Student: The target is a Co-chaperone DjlA N-terminal domain-containing protein from Methyloceanibacter. The site is mostly helical and mixes oily side chains, which favor burial, with charged ones, which need water or a polar partner. How can a nanobody suit both?

The target sequence is: MKASKEEVAGSMGTDADWVLKAMVAVAASDGHLDSREVGLIQQVYEDRTGRKLTADEVARAVDANARGDVLAQFGAASKTLDMETKEEMVRAAYLVLLADDRIAGEERKKLKDISGALQIPEIHFGAILEDLALWLAKIKG

The starting nanobody is: QLQLVESGGGLVQAGGSMRLSCAASRNIILFLVGWHRQAPGKQRELVAKIFLGITNYADSVKGRFTISRDNTKNTVYLQMNSLKVEDTAVYYCAAEKFGSDTWYWGQGTQVTVSS

In silico complex, binder last:
Amino acid sequence: MKASKEEVAGSMGTDADWVLKAMVAVAASDGHLDSREVGLIQQVYEDRTGRKLTADEVARAVDANARGDVLAQFGAASKTLDMETKEEMVRAAYLVLLADDRIAGEERKKLKDISGALQIPEIHFGAILEDLALWLAKIKG
Amino acid sequence: QLQLVESGGGLVQAGGSMRLSCAASRNIILFLVGWHRQAPGKQRELVAKIFLGITNYADSVKGRFTISRDNTKNTVYLQMNSLKVEDTAVYYCAAEKFGSDTWYWGQGTQVTVSS
């Protein structure tokens, strides 16, 4: 148990790392984020996890997102992630899009694709979006 | 636990402008934050609220008041223009975290508009 143990150990804090990956996947469509978007991701991450996120950590997540097949990575991770973490990934990603004023039909499709790769049932994905919509309705009432 | 501190109130002539600040003790990115006001002898009423980039205003202040936020300072602002005597009130900052029923309130700041 040599190099593989070290590789597994290097993934400590993995639930929060997957939440970051989901946020980056929806926000960094061209492989880049501006400083406002980096700050937004840092603040959502801190709110959800309690841990401060450095700009270097965001940059590494953007690089990893640009180099890899993100949906394939989510598919592989779905086998070990619990449903609570998968839901948090979808929620955090949606919140980033909302805060960046980028909610559109194409971005909802991105969220649906991520949800599908995570093997979240379609009815359950719909419930997540409905909860967020009900919360947003409080703002307008 | 969240603490909210309002500032920026005072005396202003009708037609003037004033900016209120609500400083939070922590990151409030995922809080619904609102300004409420209570005039003497009246019930507390919502003035404006903001969640992320989405805003809503009471009809009585639309076009005159602007709510905004600076997430790097954990602060929400209320810019009040074209002030009227009926805007005289104690203004309170209030916040509710996304997914929670718990509301947090500041102590209030007095705004007095003189004719």
């Amino acid at each position: 148990m040599k190099a593989s143990k070290e590789e597994v150990a290097g993934s400590m804090g993995t639930d929060a790392d997957w939440v970051l990956k989901a946020m980056v996947a929806v926000a960094a469509s061209d492989g880049h984020l501006d400083s406002r978007e980096v700050g937004l991701i840092q603040q959502v991450y801190e709110d959800r996890t309690g841990r401060k996120l450095t700009a270097d950590e965001v940059a590494r997540a953007v690089d990893a997102n640009a180099r890899g097949d993100v949906l394939a990575q989510f598919g592989a991770a779905s086998k070990t992630l619990d449903m609570e973490t998968k839901e948090e990934m979808v929620r955090a990603a949606y919140l980033v899009l909302l805060a960046d004023d980028r909610i559109a039909g194409e971005e909802r499709k991105k969220l649906k694709d991520i949800s599908g790769a995570l093997q979240i049932p379609e009815i359950h994905f719909g419930a997540i979006l409905e909860d967020l919509a009900l919360w947003l309705a409080k703002i307008k009432g | 636990q969240l603490q909210l501190v309002e500032s920026g109130g005072g005396l202003v002539q009708a037609g003037g402008s004033m900016r209120l600040s609500c400083a939070a003790s922590r990151n409030i990115i995922l809080f619904l934050v609102g300004w409420h006001r209570q005039a003497p002898g009246k019930q507390r009423e919502l003035v404006a609220k903001i969640f992320l980039g989405i805003t809503n205003y009471a009809d009585s202040v639309k076009g005159r008041f602007t709510i905004s936020r600076d997430n790097t300072k954990n602060t929400v602002y209320l810019q009040m223009n074209s002030l009227k005597v009926e805007d005289t009130a104690v203004y309170y900052c209030a916040a509710e975290k996304f997914g929670s029923d718990t509301w947090y309130w500041g102590q209030g700041t007095q705004v007095t508009v003189s004719s």

Tutor: Every structure and binding outcome here is computed, not measured. Numbering runs sequentially along each chain, without an antibody scheme.

At the start, the binder's CDR1 loop lies against target Leu40, Gln43, Val44 and Asp47. CDR2 covers a nonpolar patch including target Leu95, Leu98 and Ile139, while CDR3 meets target Leu132, Trp135 and Lys138. Each trial mutates the best binder so far, called the parent.

Student: What comes of p.Ile29Leu in CDR1 with p.Gly99Phe in CDR3?

Tutor: The pair is a predicted gain and is carried forward. Gly99 only grazes target Trp135, whereas Phe99 rests against target Arg91, Asp131, Leu132 and Trp135. Leu29 keeps target Leu40 and Gln43 but leaves Val44 and Asp47. The ring plausibly helps by burying more surface, though neither mutation is tested alone.

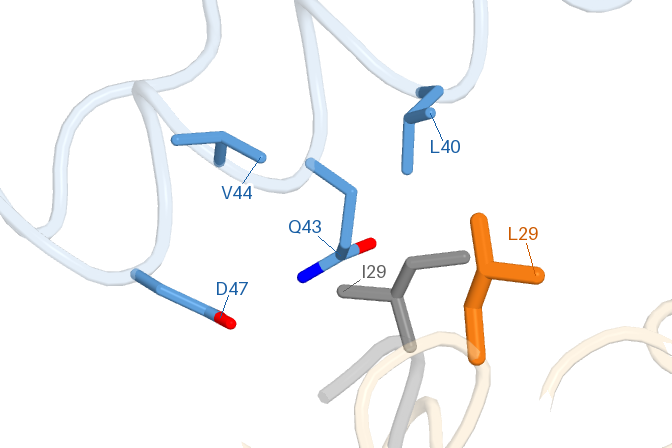
The p.Ile29Leu site, with the old side chain gray, the new one orange, and target Leu40, Gln43, Val44 and Asp47 blue. These views use one predicted model apiece and draw its polar contacts as dashes; some don't hold up in repeat predictions, and the text doesn't count them.

Student: And p.Phe99His at that CDR3 position?

Tutor: The modelled interaction gets weaker. His99 hydrogen-bonds to target Asp131 but gives up Arg91, Leu132 and Trp135. A polar bond seems poor compensation for phenylalanine's broad contact, and Phe99 stays.

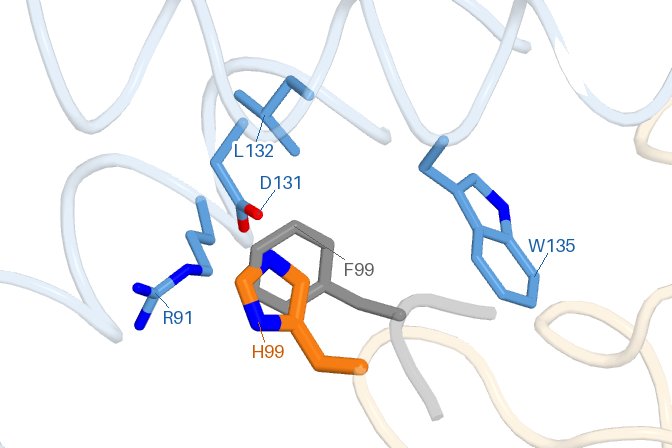
The p.Phe99His mutation beside target Arg91, Asp131, Leu132 and Trp135.

Student: What does p.Lys49Tyr do in CDR2?

Tutor: It is predicted to be tolerated, without benefit, so the parent stands. Tyr49 still touches target Lys138 but loses lysine's hydrogen bond to that backbone and its contact with target Ile139. Binder Leu32 and Asn56 pick up that isoleucine, perhaps compensating.

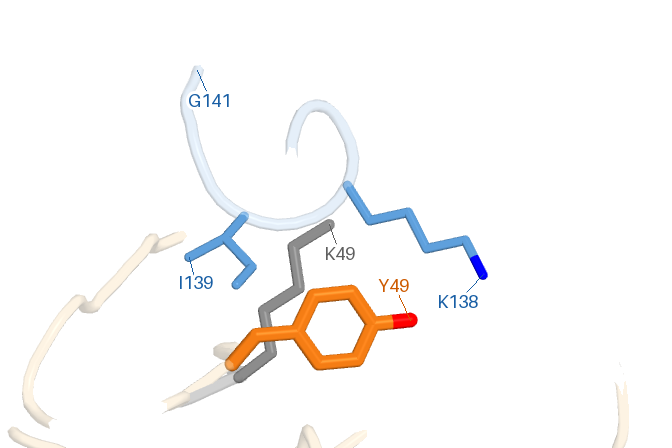
The p.Lys49Tyr mutation with target Lys138, Ile139 and Gly141.

Student: How about p.Phe51Pro in CDR2 with p.Phe99Trp?

Tutor: That is a large predicted loss. In the parent, Phe51 lies against target Leu95, Trp135, Leu136 and Ile139, and Phe99 shares that tryptophan. The variant has no reliable placement, so its contacts are unknown. Proline removes an aromatic ring and constrains the backbone, while tryptophan adds bulk; either could be responsible.

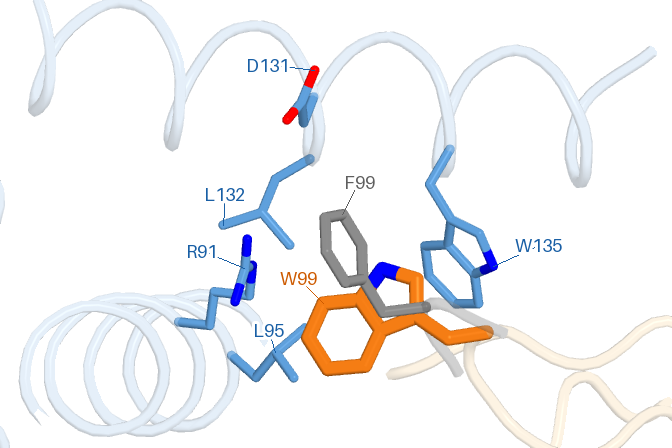
The p.Phe99Trp mutation near target Arg91, Leu95, Asp131, Leu132 and Trp135.

Student: What follows from p.Asn56Leu in CDR2 and p.Phe98Arg in CDR3?

Tutor: Together they are predicted to be severely damaging, and no dependable bound arrangement emerges. The parent's Asn56 hydrogen-bonds to the backbone of target Ile139 and Lys140, and its Phe98 meets target Leu95, Leu132 and Trp135. Leucine's side chain cannot hydrogen-bond, and arginine brings charge to an oily patch, so both are suspects.

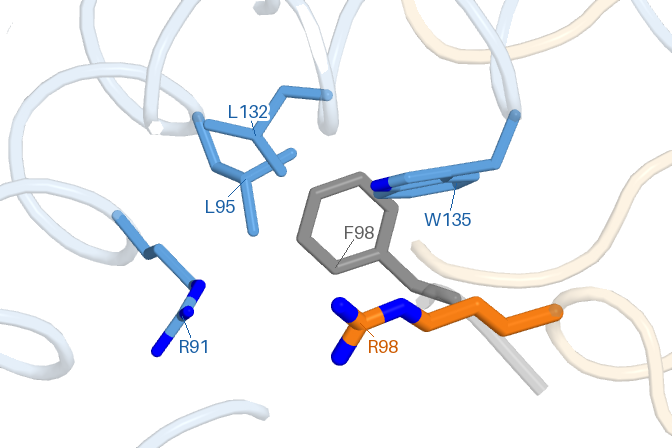
The p.Phe98Arg mutation with target Arg91, Leu95, Leu132 and Trp135.

Student: And p.Arg26Gly in CDR1 with p.Glu96Ile in CDR3?

Tutor: The predicted effect is negative. Arg26 gives up its salt bridge to target Asp47, as does Glu96 to target Lys138. Gly26 holds no lasting contact, while Ile96 reaches target Trp135 and Ile139. The new nonpolar contact apparently falls short of what is lost, but this trial cannot divide the blame.

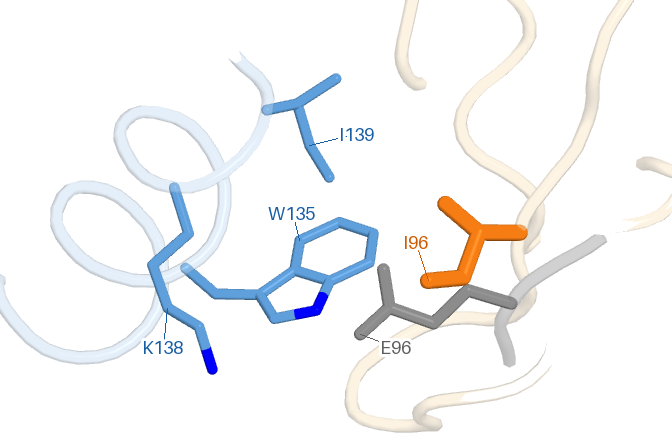
The p.Glu96Ile mutation beside target Trp135, Lys138 and Ile139.

Student: What about p.Leu32Lys in CDR1 with p.Phe99Met?

Tutor: The modelled interaction gets much weaker, and the binder's position becomes uncertain. Both original side chains touch target Trp135. Adding a charge there, or trading a flat ring for a flexible chain, could spoil that packing.

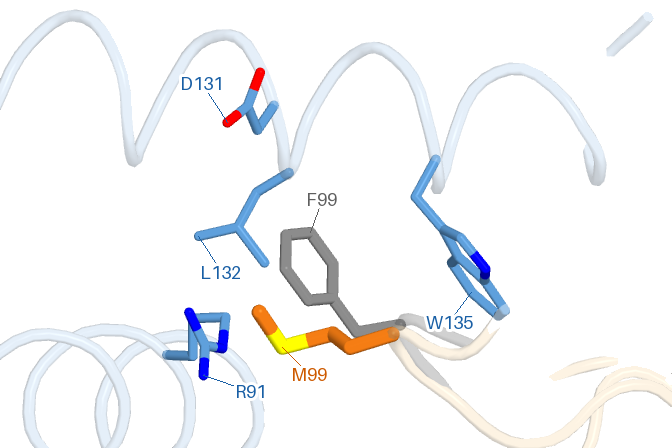
The p.Phe99Met variant laid onto the parent's pose, with target Arg91, Asp131, Leu132 and Trp135.

Student: How does p.Ile54Tyr in CDR2 fare?

Tutor: On this parent it is a predicted loss. Tyr54 keeps isoleucine's contact with target Ile139 and adds Leu98, while binder Leu30 slips off target Gln43. These contacts do not clearly explain the result.

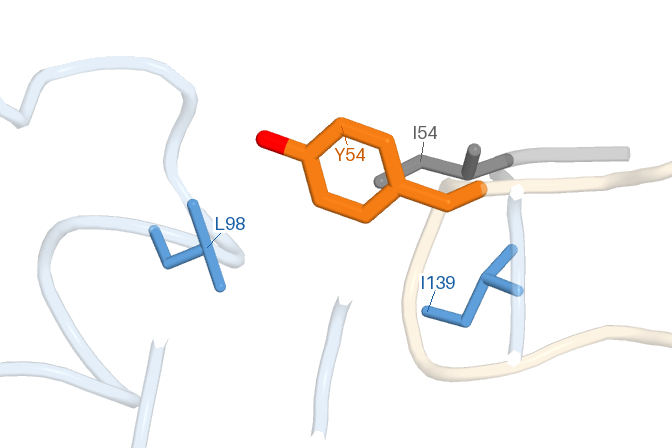
The p.Ile54Tyr mutation with target Leu98 and Ile139.

Student: And its neighbor, p.Gly53Gln?

Tutor: This is predicted to be advantageous, making a new parent. Glycine has no stable partner, but Gln53 hydrogen-bonds to the backbone of target Leu98 and touches target Ala99. Its amide probably suits the exposed backbone near the end of that helix.

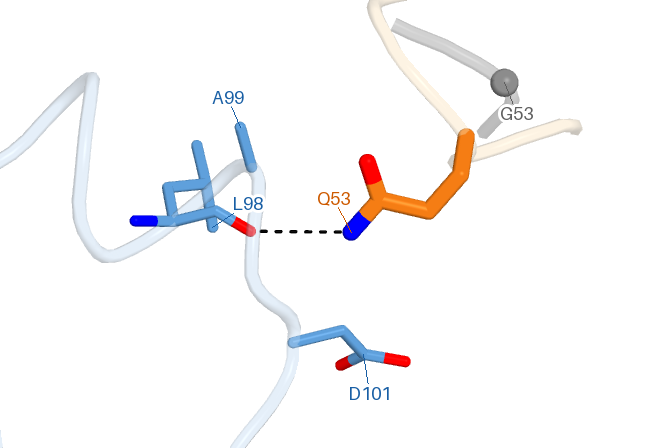
The p.Gly53Gln mutation near target Leu98, Ala99 and Asp101.

Student: What happens with p.Leu30Lys in CDR1 and p.Asn56Gln?

Tutor: The predicted effect is strongly negative, with no trustworthy pose. The parent's Leu30 sits against target Gln43 and Val44, where a charge may be costly to bury. Glutamine keeps the amide of Asn56 but may overshoot the backbone of target Ile139 and Lys140. Neither explanation is isolated.

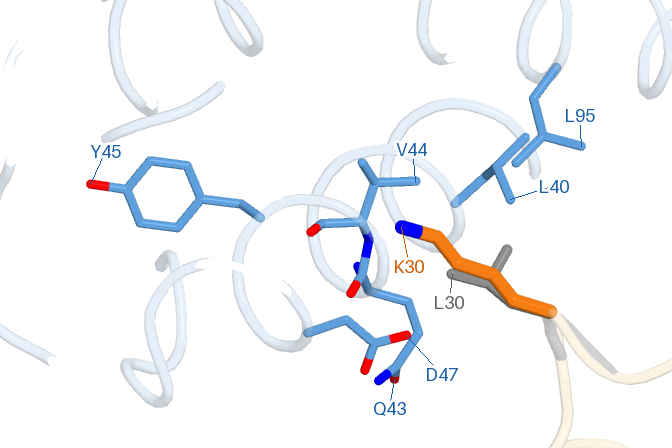
The p.Leu30Lys variant laid onto the parent's pose, with target residues including Gln43, Val44 and Asp47.

Student: And p.Leu32Tyr with p.Asn56Arg?

Tutor: A large predicted loss follows. Tyr32 keeps target Trp135 and Lys138 and bonds to the tryptophan's backbone, but leaves Ile139. Arg56 retains the backbone bond to target Lys140 and loses the one to Ile139. Greater bulk may matter, though such modest contact changes hardly explain the size of the drop.

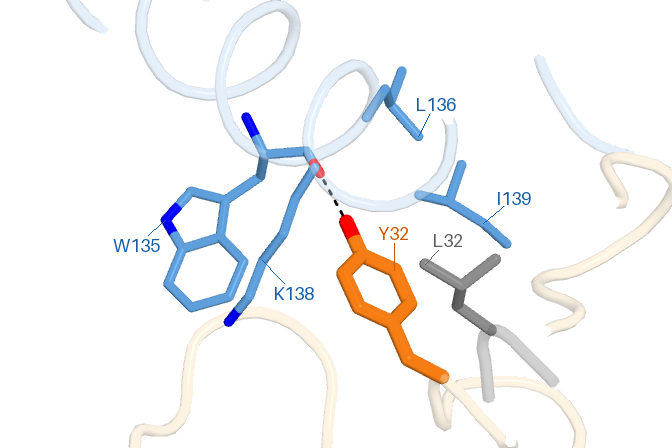
The p.Leu32Tyr mutation beside target Trp135, Leu136, Lys138 and Ile139.

Student: What does p.Glu96Ile do alone?

Tutor: Its predicted effect is neutral, and the parent is unchanged. Ile96 still touches target Lys138 without the salt bridge, so that bridge looks dispensable. This points toward p.Arg26Gly in the earlier pairing, although the parent differs.

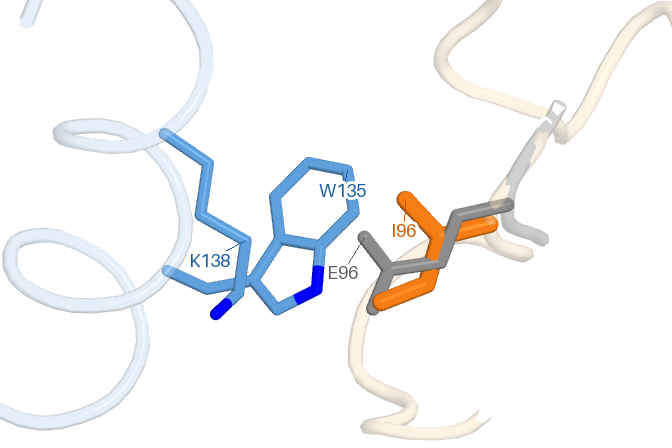
The p.Glu96Ile mutation with target Trp135 and Lys138.

Student: How about p.Phe51Met with p.Phe99Met?

Tutor: They are predicted to be highly damaging. Met51 keeps target Trp135 and Ile139 but loses Leu95, Leu98 and Leu136. Met99 keeps target Asp131 and Trp135 but loses Arg91 and Leu132. Methionine is also nonpolar, which suggests that ring size and shape matter at one or both positions.

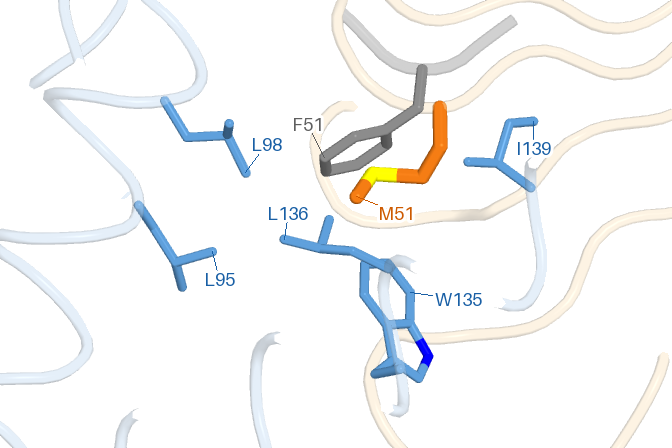
The p.Phe51Met mutation among target Leu95, Leu98, Trp135, Leu136 and Ile139.

Student: What if p.Ile54Tyr and p.Glu96Ile come together?

Tutor: The modelled interaction gets stronger, and both enter the parent. Ile54 touches target Leu98 and Ile139; Tyr54 leaves the latter and hydrogen-bonds to target Asp101 and the Leu98 backbone. Ile96 again meets target Lys138 without a salt bridge. Tyrosine lacks those bonds in its earlier trial, so Gln53, now present, may help orient it, though Ile96 could also contribute.

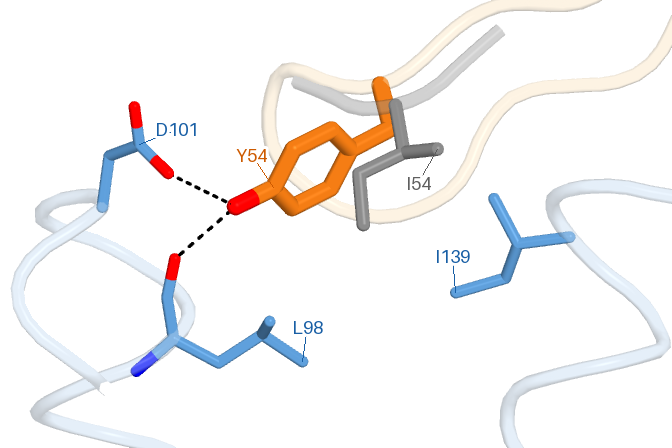
The p.Ile54Tyr mutation with target Leu98, Asp101 and Ile139.

Student: What comes of p.Thr55Ile in CDR2 and p.Lys97Asp in CDR3?

Tutor: They bring a large predicted loss. Binder position 55 has no steady contact either way. Lys97 forms a salt bridge with target Asp47, whereas Asp97 merely brushes target Trp135. Charge reversal near an acid is the likelier cause, but an indirect effect of Ile55 remains possible.

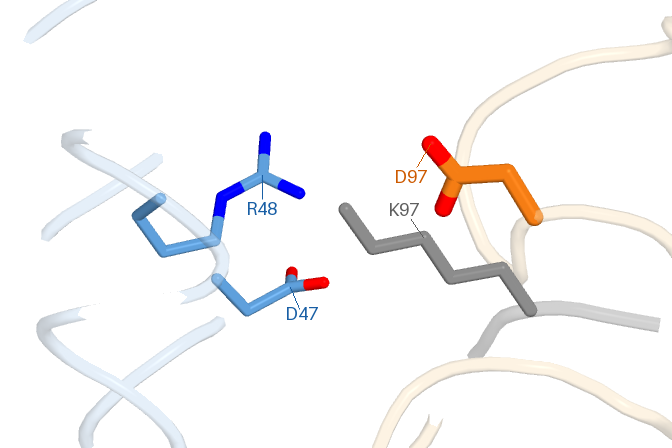
The p.Lys97Asp mutation near target Asp47 and Arg48.

Student: And p.Tyr54Thr?

Tutor: It is predicted to be damaging. Thr54 touches target Ile139 and seems too short to reproduce tyrosine's bonds to target Leu98 and Asp101. Binder Gln53 also loses its bonds to the target backbone, suggesting that these neighbors support each other.

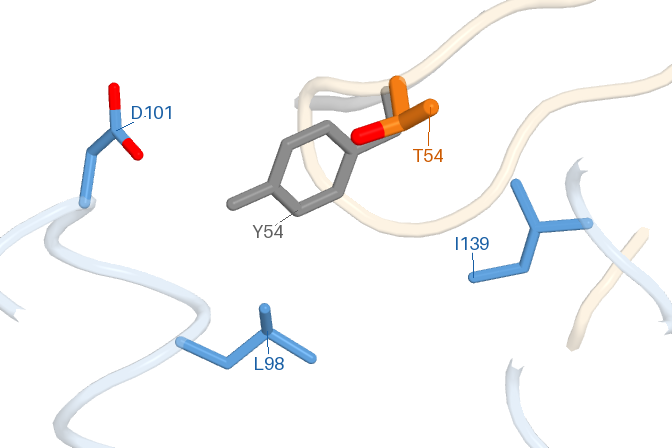
The p.Tyr54Thr mutation beside target Leu98, Asp101 and Ile139.

Student: What about p.Phe31Tyr in CDR1 with p.Thr102Arg in CDR3?

Tutor: The pair is predicted to be tolerated but is not kept. Neither position engages the target steadily, before or after, which fits the lack of change.

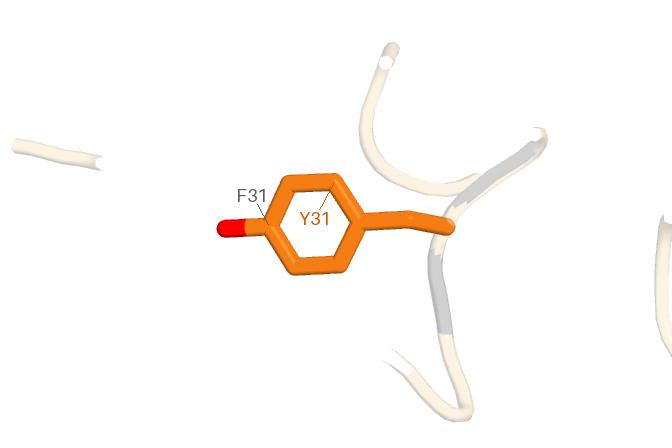
The p.Phe31Tyr mutation, with no target residue close enough to draw.

Student: And p.Asp101Gly with p.Trp103Glu, in the binder's CDR3?

Tutor: The modelled interaction gets weaker. Neither position has a lasting target contact in either form, yet binder Ser100 loses its backbone hydrogen bond to target Trp135, and binder Asn56 its bond to target Ile139. The mutations may alter the loop's shape.

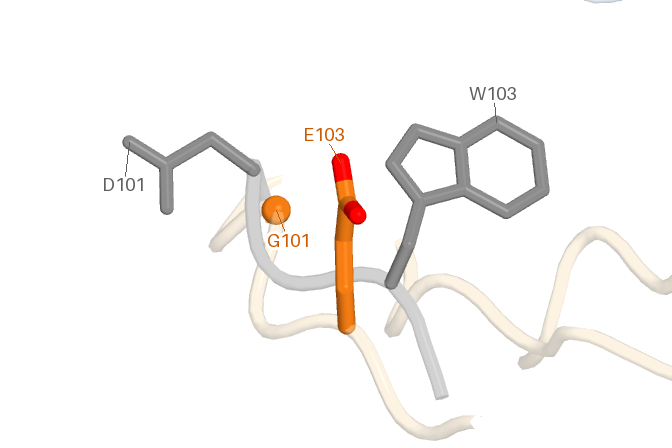
The p.Asp101Gly and p.Trp103Glu mutations, with no target residue near enough to show.

Student: Which design is best overall?

Tutor: The one carrying p.Ile29Leu, p.Gly53Gln, p.Ile54Tyr, p.Glu96Ile and p.Gly99Phe. It shows a large predicted gain over the start, with a confidently modelled interface.

Its sequence is: QLQLVESGGGLVQAGGSMRLSCAASRNILLFLVGWHRQAPGKQRELVAKIFLQYTNYADSVKGRFTISRDNTKNTVYLQMNSLKVEDTAVYYCAAIKFFSDTWYWGQGTQVTVSS

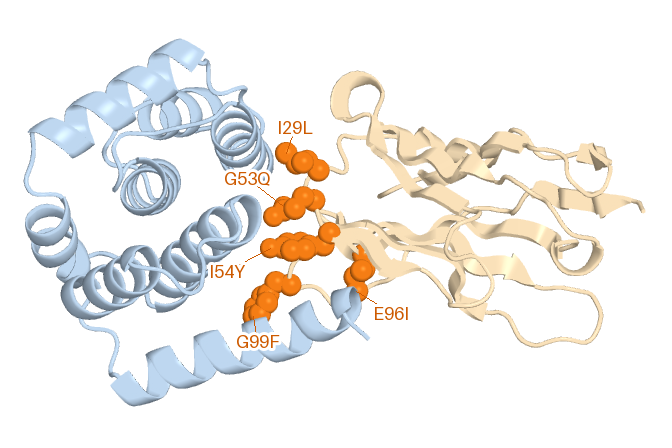
The whole final complex, with the target pale blue, the binder pale orange, and side chains that differ from the start as orange spheres.

Student: So what does this target want from a binder?

Tutor: The predictions favor an aromatic core, with binder Phe51, Phe98 and Phe99 around target Trp135 and the nearby leucines. Binder leucines 29, 30, 32 and 52 extend the nonpolar contact.

Around that core, they favor polar groups with the proper reach: binder Gln53 and Tyr54 together at the target's Leu98 backbone and Asp101, and binder Asn56 at the backbone of target Ile139 and Lys140. Positive side chains at binder positions 26 and 97 complement target Asp47, while position 96 accepts glutamate or isoleucine.

They disfavor histidine at binder position 99 and threonine at 54. With less certainty, since these mutations come in pairs, they also disfavor replacing the core rings, putting charge at 30, 32 or 98, changing Asn56, or removing the positive charges facing target Asp47. Even binder Asp101 and Trp103, which make no steady contact, appear best left as they are.